Mutating an antibody against a halobacterial zinc finger protein

Our target is a small CPxCG-related zinc finger protein from Halobacteria: MRSAPAPTDPDPVAEVACPECDAPVAVSVPDREAEPTVRPYVAAFGDHSVARCSAGHEFWVYYC

Our starting binder is this antibody Fv: VH: EVQLVQSGAEVKKPGASVKVSCKASGYTSTNYAIHWVRQAPGQGLEWIGYIKPKTGGTTYRRKFQGRVTMTADTSTSTVYMELSSLRSEDTAVYYCARNSDGEELKVYWGQGTLVTVSS VL: DVQVTQSPSSLSASVGDRVTITCRSSQSLLLSNNVNALSWYLHKPGKAPQLLIYEASRRVSGVPDRFSGSGSGTDFTLTISSLQPEDFATYYCQQSLKNPVTFGQGTKVEIK

Co-folded model of the target and the binder:
């Protein structure tokens, strides 16, 4: 008997501002209570992901 | 300006536990992670893990898993790192640190806490 | 885990010398937009580490311009173009690509 993998819950989404131009960007967060911070640079510590705004600016999203 | 002020030096026997505090001032937000890094004598810097004070969420380096516990008291803007089952190789200066926020990278460090484990 | 290894472990130099310290990573630290997750620190006994360089080559505000960083991918260099008496310290590279954050073993710079 084969069991189908359970659908994963969609990650919650938060809105951050691009650190270069303030454009709003939707980013996935690990939980609804997360308040991610953003930087136009890679910080010394912390878990991160990369995001891009509509103007093409890349920045780093930190969850810790 | 953010400042991180740590508790004073500790002397412990093998097998004991130590709890080091790190109090933040200069900012009211708790939406940051506080990282812990140590340096044993004659050794380099070693990352231990972090705590997010707002949620209590933690991540520990595998080598410390099971011996380290980090907690936070948001009412006093203080985090704690407790290391149990101490061994002589845990003798080190322990630092708390956090990233700046904003447009340039700074790293705020506590002044360090010497923990000496000796029989 | 990502390992970073420094060379040399120690060196001795005179005021005014050019000093070069290398850092090699076990895997590429290159991220998108040609950014490298590599930092350099200065550490003196009894003091907290001081961040000098981040993203391999970006100097922190207030750090003297005699400090420069270069390299990409797995090979990185910190250069002190004209060593000053206050530069005696241990220097560390640090990767921030992924946890656990790891540091090189350090390079002790001594002034003759």
């Amino acid at each position: 008997m084969r069991s189908a993998p359970a659908p994963t819950d969609p990650d919650p989404v938060a809105e951050v501002a691009c650190p270069e131009c303030d454009a709003p960007v939707a980013v996935s967060v690990p939980d609804r209570e997360a308040e991610p911070t953003v930087r136009p640079y890679v910080a010394a510590f912390g878990d991160h992901s990369v995001a891009r705004c509509s103007a093409g600016h890349e920045f780093w999203v930190y969850y810790c | 300006e953010v400042q991180l002020v740590q508790s004073g030096a500790e002397v412990k026997k093998p097998g004991a536990s130590v709890k080091v505090s790190c109090k933040a001032s200069g900012y009211t937000s708790t939406n940051y992670a506080i990282h812990w890094v140590r340096q044993a004598p004659g050794q380099g810097l070693e990352w231990i893990g972090y705590i997010k004070p707002k949620t209590g969420g933690t991540t520990y380096r595998r080598k410390f898993q099971g011996r380290v516990t980090m907690t936070a008291d948001t009412s006093t803007s203080t985090v704690y790192m407790e290391l149990s089952s101490l061994r002589s190789e845990d003798t080190a200066v322990y630092y708390c640190a956090r990233n700046s926020d904003g447009e340039e990278l700074k790293v705020y460090w506590g002044q360090g806490t010497l923990v000496t484990v000796s029989s | 885990d990502v390992q970073v290894t420094q060379s040399p472990s120690s060196l001795s130099a005179s005021v005014g010398d050019r000093v070069t310290i290398t850092c090699r990573s076990s895997q590429s630290l290159l991220l998108s937009n040609n950014v490298n997750a590599l930092s350099w620190y200065l550490h003196k006994p009894g003091k907290a580490p001081q961040l000098l360089i981040y993203e391999a080559s970006r100097r922190v505000s207030g750090v003297p311009d005699r400090f420069s960083g270069s390299g990409s991918g797995t090979d990185f260099t910190l250069t002190i173009s004209s060593l000053q008496p206050e530069d005696f310290a241990t220097y560390y590279c640090q990767q921030s690509l992924k946890n656990p954050v790891t540091f090189g073993q350090g390079t002790k710079v001594e002034i003759k």

The site centers on a target loop running from P40 to H48. Target F45 sits among heavy H35, V37, W47, A97, N99, V107 and W109 and light V101, while both chains hydrogen-bond to the neighboring backbone. The acidic target residues E35, D47 and E58 offer further polar contacts.

I label binder residues heavy or light and number each chain sequentially. Every structure and binding effect here is a prediction from modelled interfaces, not a measurement. Each step mutates the best design so far, the template.

1. We begin with light Y54V/S96F. The tyrosine rests against target Y41; the serine touches target A44 and hydrogen-bonds to the A43 backbone. My guess, from the prediction, is that this weakens binding. No reliable structure emerges, but lost aromatic packing or a lost hydrogen bond could be responsible.

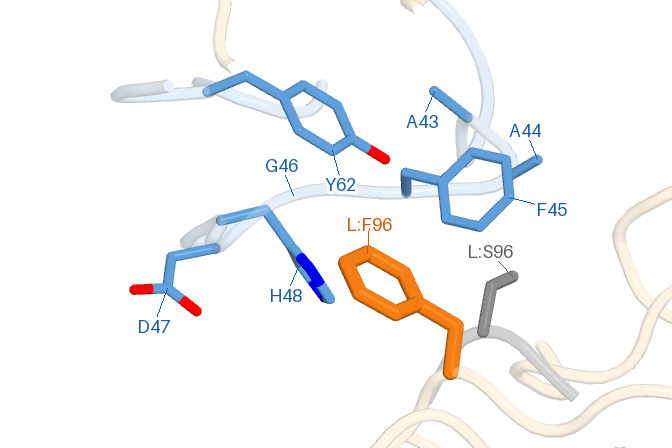
Light S96F beside target A43 and A44, with the old side chain gray, the new one orange and the target blue. These views use one predicted model apiece and draw its polar contacts as dashes; a bond that most other predictions lack is treated as absent in the text.

2. Next come heavy N99M and light V35W/Q94W. The asparagine and glutamine both hydrogen-bond to the backbone of target A44, and the valine grazes target V42 and W60. The variant gives a large predicted affinity loss. Its placement is uncertain, though I suspect the exposed backbone needs those amide partners.

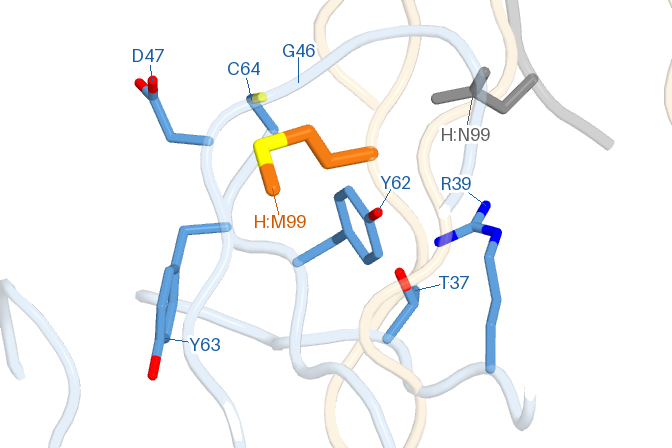
Heavy N99M, laid onto the template's pose, near target R39, G46 and D47.

3. Now take heavy G102D/E104Y with light S96I. Both heavy residues bond to target Y41 through their backbones, and the serine holds target A43. With the template as baseline, predicted affinity falls. The new contacts are unresolved; replacing the serine's hydroxyl with bulk is one possible cause.

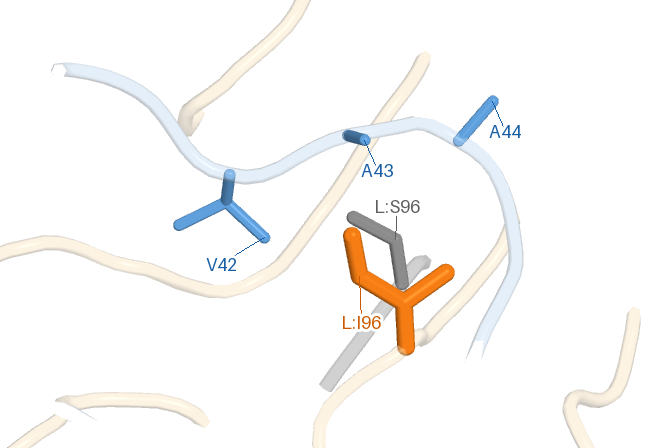
Light S96I beside target V42, A43 and A44.

4. Heavy N31L and light N99S replace asparagines that hydrogen-bond to the target's E35 backbone and D47, respectively. Against the target, they make for a better predicted binder and enter the template. Leucine lies against target E35 and T37, while serine engages target D47 through both backbone and side chain. Either the broader packing or the added bonding could explain the gain.

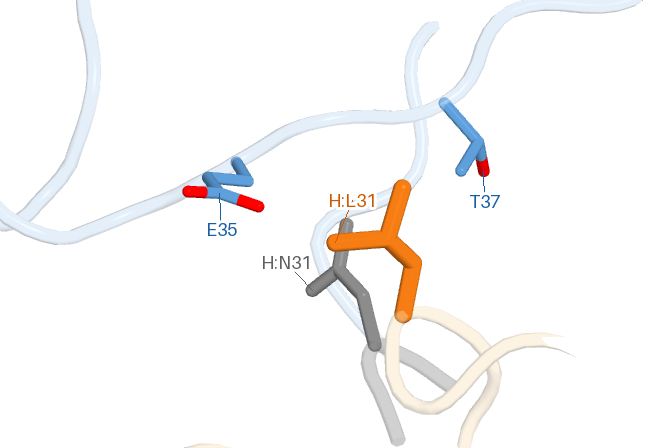
Heavy N31L beside target E35 and T37.

5. Consider light S96Y/L97R/S99Y. The serines bond to target A43 and D47, and the leucine brushes target H48. Against the template, this is predicted to leave a much poorer binder. I have no dependable structure, but large side chains may crowd a loop that approaches the target closely.

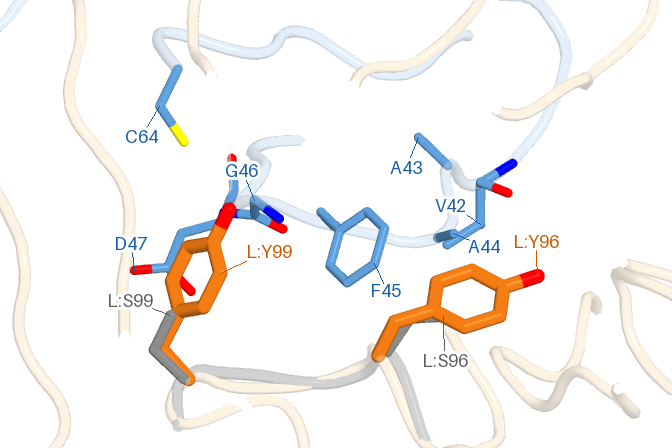
Light S96Y/S99Y, overlaid on the template's pose, near target A43, A44 and D47.

6. Here we combine heavy H35G/K54R/G102L with light S99G. In order, the old residues contact target F45, E35, Y41 and D47, the lysine through a salt bridge. I expect much weaker binding. The geometry is unsettled, though the new glycines plausibly remove useful packing and hydrogen bonding.

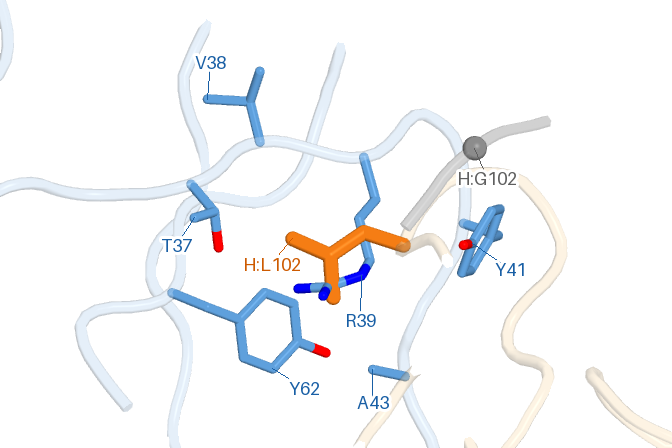
Heavy G102L, placed on the template's pose, near target R39 and Y41.

7. In heavy A33S/P53F/E103R, the alanine touches target C64, the proline has no lasting contact, and the glutamate skims target P40 and Y41. The variant brings a predicted affinity gain and becomes the template. Arginine forms a salt bridge with target E20 and bonds to the P19 backbone. That complementary charge probably outweighs reduced packing on target C64 and T37 and a lost bond to A44, although the arginine is not tested alone.

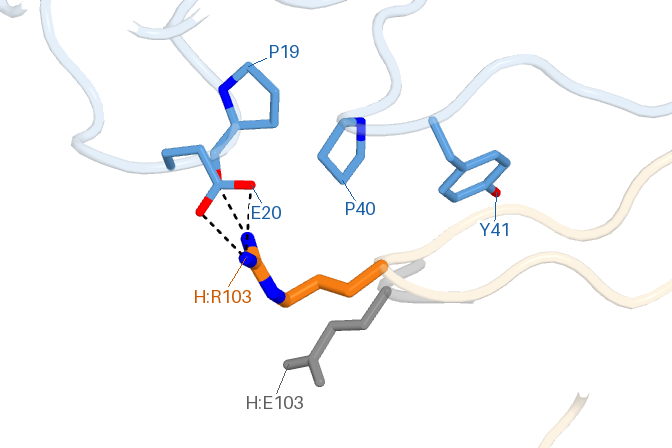
Heavy E103R with target P19, E20, P40 and Y41.

8. Light S99H/V101L changes the serine bonded to target D47 and the valine against target F45. Relative to the template, computed affinity drops sharply. Histidine touches D47 without the hydrogen bond, leucine still meets F45, and heavy H35 gains a bond to the target G46 backbone. The lost serine bond or crowding around F45 may dominate.

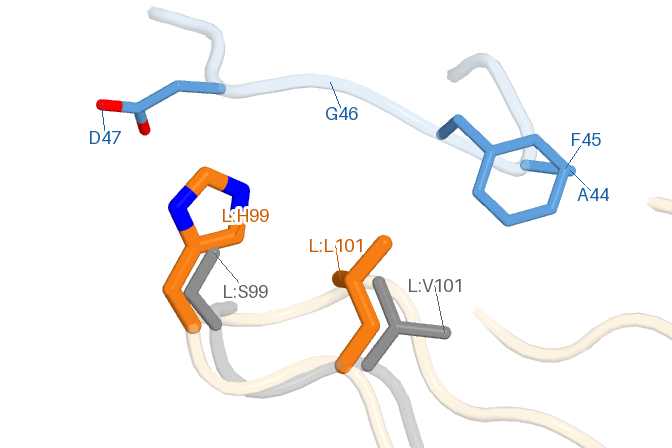
Light S99H/V101L beside target F45 and D47.

9. Now try heavy S33A/N99D/L105F. The serine grazes target C64, the asparagine bonds to the target F45 backbone, and the leucine covers target Y41, A43 and A44. This makes for a worse predicted binder. Yet those contacts persist, aspartate adds a bond to the A44 backbone, and heavy S100 gains one to Y41. The contacts don't explain the result; burying a charge might.

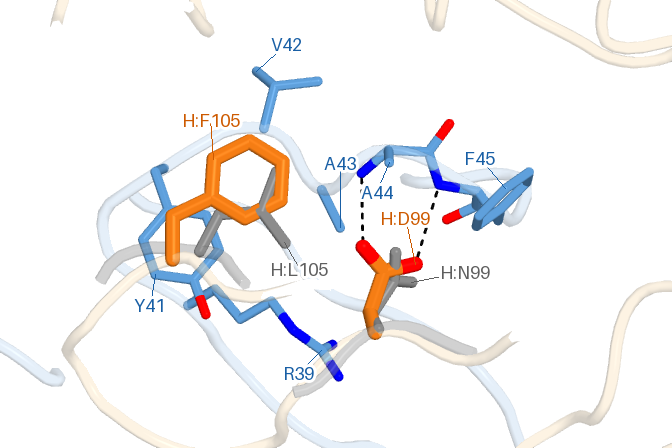
Heavy N99D/L105F with target Y41, A43, A44 and F45.

10. Heavy H35F/R103V replaces the histidine against target F45 and the arginine holding target P19 and E20. Against the template, the prediction is a poorer binder. Phenylalanine meets target F45 and G46, and light F103 joins in on F45, but valine only brushes target P40 and Y41. The extra packing apparently cannot replace the arginine's bonds.

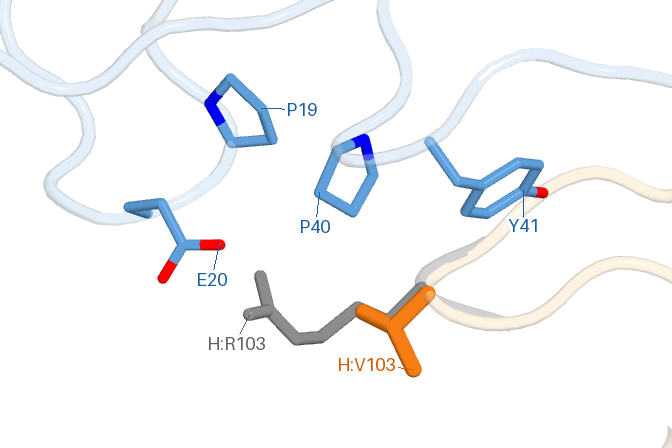
Heavy R103V with target P19, E20, P40 and Y41.

11. We turn to heavy L31N/N99D/R103E with light V35I. The old residues' target partners include T37, F45, E20 and W60, respectively. My expectation is that binding weakens greatly. Asparagine regains the target E35 backbone, aspartate pairs with target R39, and isoleucine keeps W60. However, the T37 packing and the arginine's bonds disappear, and heavy W47 leaves F45. Placing an acid near E20 probably contributes.

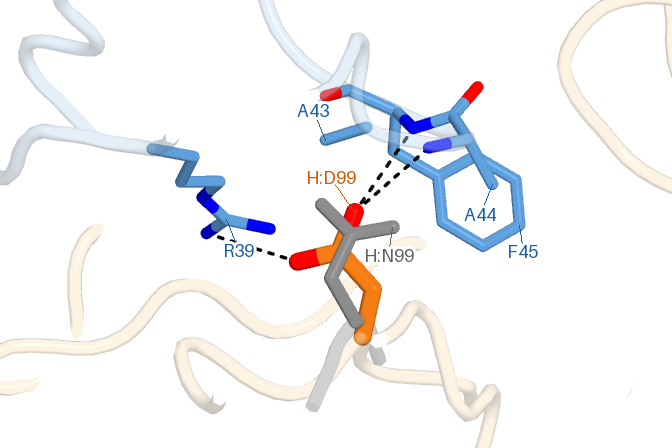
Heavy N99D with target R39, A44 and F45.

12. Heavy A97V/V107Y enlarges two neighbors of target F45, the alanine only just reaching it. The result is a large predicted affinity loss. Both new residues touch F45 and tyrosine bonds to the target A44 backbone, but heavy L105 loses target A43. I infer that extra bulk distorts the fit.

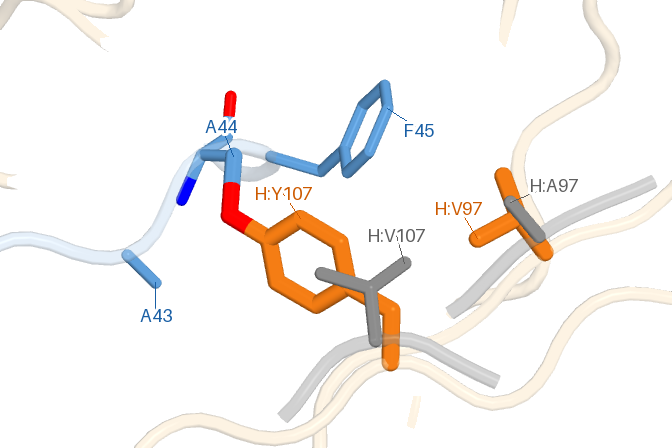
Heavy A97V/V107Y beside target A43, A44 and F45.

13. With heavy K52F/E104D/V107M, we alter residues that touch target C64, graze Y41 and press against F45, respectively. From the template's baseline, predicted affinity falls steeply. Without a trustworthy structure, I can only suggest that heavy position 107 again resists a longer side chain.

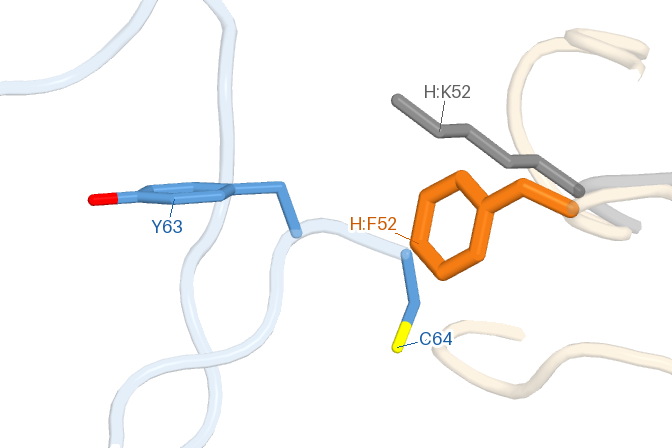
Heavy K52F, laid onto the template's pose, near target Y63 and C64.

14. Next are heavy L31Y/R103Y/V107W and light A37V. The heavy residues engage target E35, E20 and F45, respectively, and the alanine skims target V42. Together these mutations make for a far worse predicted binder. The new contacts are uncertain; a missing salt bridge and an overfilled pocket are both plausible causes.

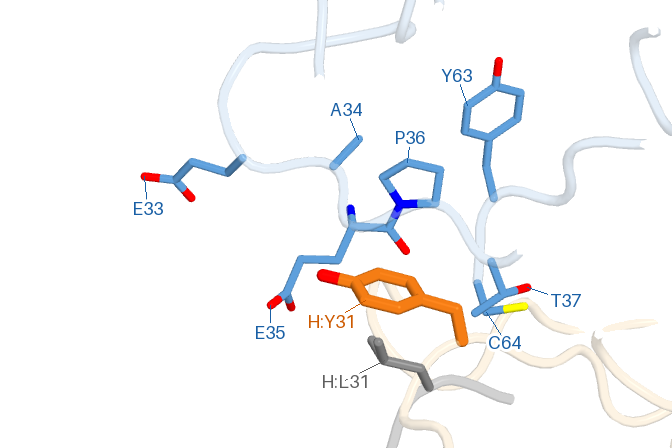
Heavy L31Y, overlaid on the template's pose, near target E35 and T37.

15. Take heavy Y32F/Y50F/G102D with light N33L. Heavy Y32 brushes target C64, the glycine's backbone bonds to target Y41, and the others have no persistent contact. Against the template, this is predicted to give a better binder, so we carry it forward. Contacts at these positions stay the same and leave the gain unexplained. Heavy G102D also appears in step 3, so its company evidently matters.

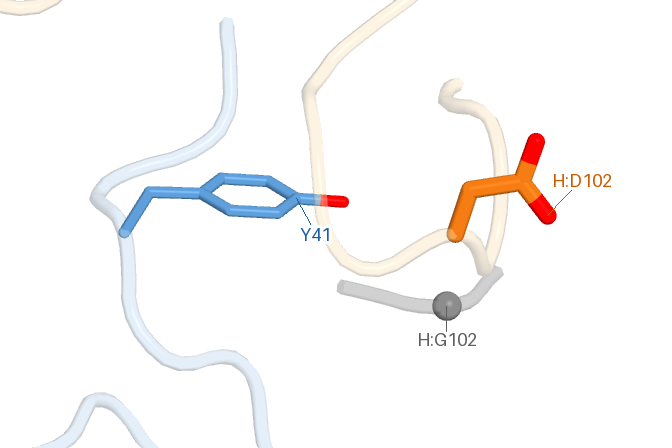
Heavy G102D beside target Y41.

16. In heavy F32A/H35W/N99M, the phenylalanine grazes target C64, the histidine meets target F45, and the asparagine bonds to the target A44 and F45 backbone. I expect binding to weaken considerably. No clear pose results, but tryptophan may crowd the pocket, and methionine cannot reproduce the amide's bonds.

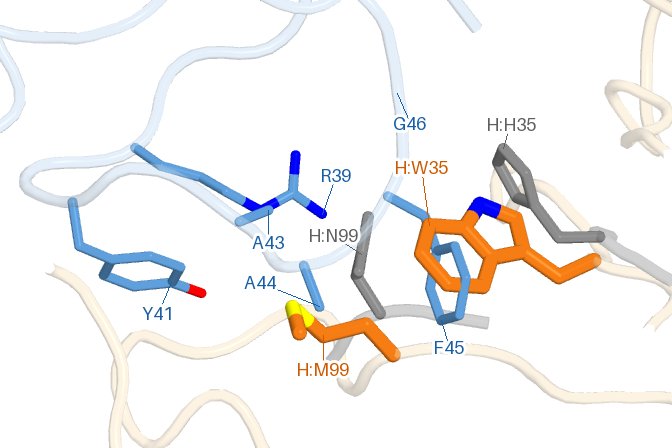
Heavy H35W/N99M, placed on the template's pose, near target A44, F45 and G46.

The best design is the one from step 15, predicted to bind far better than the start. It carries heavy N31L/Y32F/A33S/Y50F/P53F/G102D/E103R and light N33L/N99S.

Here is its sequence: VH: EVQLVQSGAEVKKPGASVKVSCKASGYTSTLFSIHWVRQAPGQGLEWIGFIKFKTGGTTYRRKFQGRVTMTADTSTSTVYMELSSLRSEDTAVYYCARNSDDRELKVYWGQGTLVTVSS VL: DVQVTQSPSSLSASVGDRVTITCRSSQSLLLSLNVNALSWYLHKPGKAPQLLIYEASRRVSGVPDRFSGSGSGTDFTLTISSLQPEDFATYYCQQSLKSPVTFGQGTKVEIK

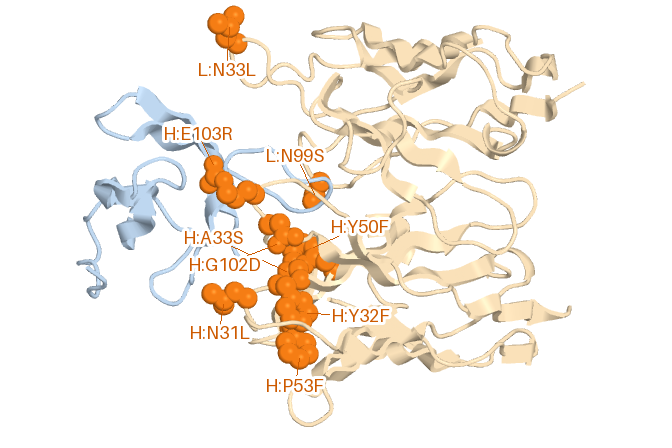
The final complex, with the target pale blue, the binder pale orange and the mutated side chains as orange spheres.

So what does this target want? The predictions favor keeping the original pocket around target F45: heavy H35, aromatic heavy W47 and W109, and compact heavy V37, A97 and V107 and light V101. For the adjacent target backbone, they favor neutral hydrogen-bonding partners at heavy N99 and light Q94 and S96, with heavy L105 and light Y54 covering target Y41.

Around that core, they favor positive charge at heavy R103 and K54 for target E20 and E35, leucine at heavy 31, and a small hydroxyl at light 99 for target D47. They disfavor variants that enlarge the pocket lining, put bulk at light 96 or 99, or replace heavy N99 or R103. Because every step combines mutations, each single-position preference remains an inference.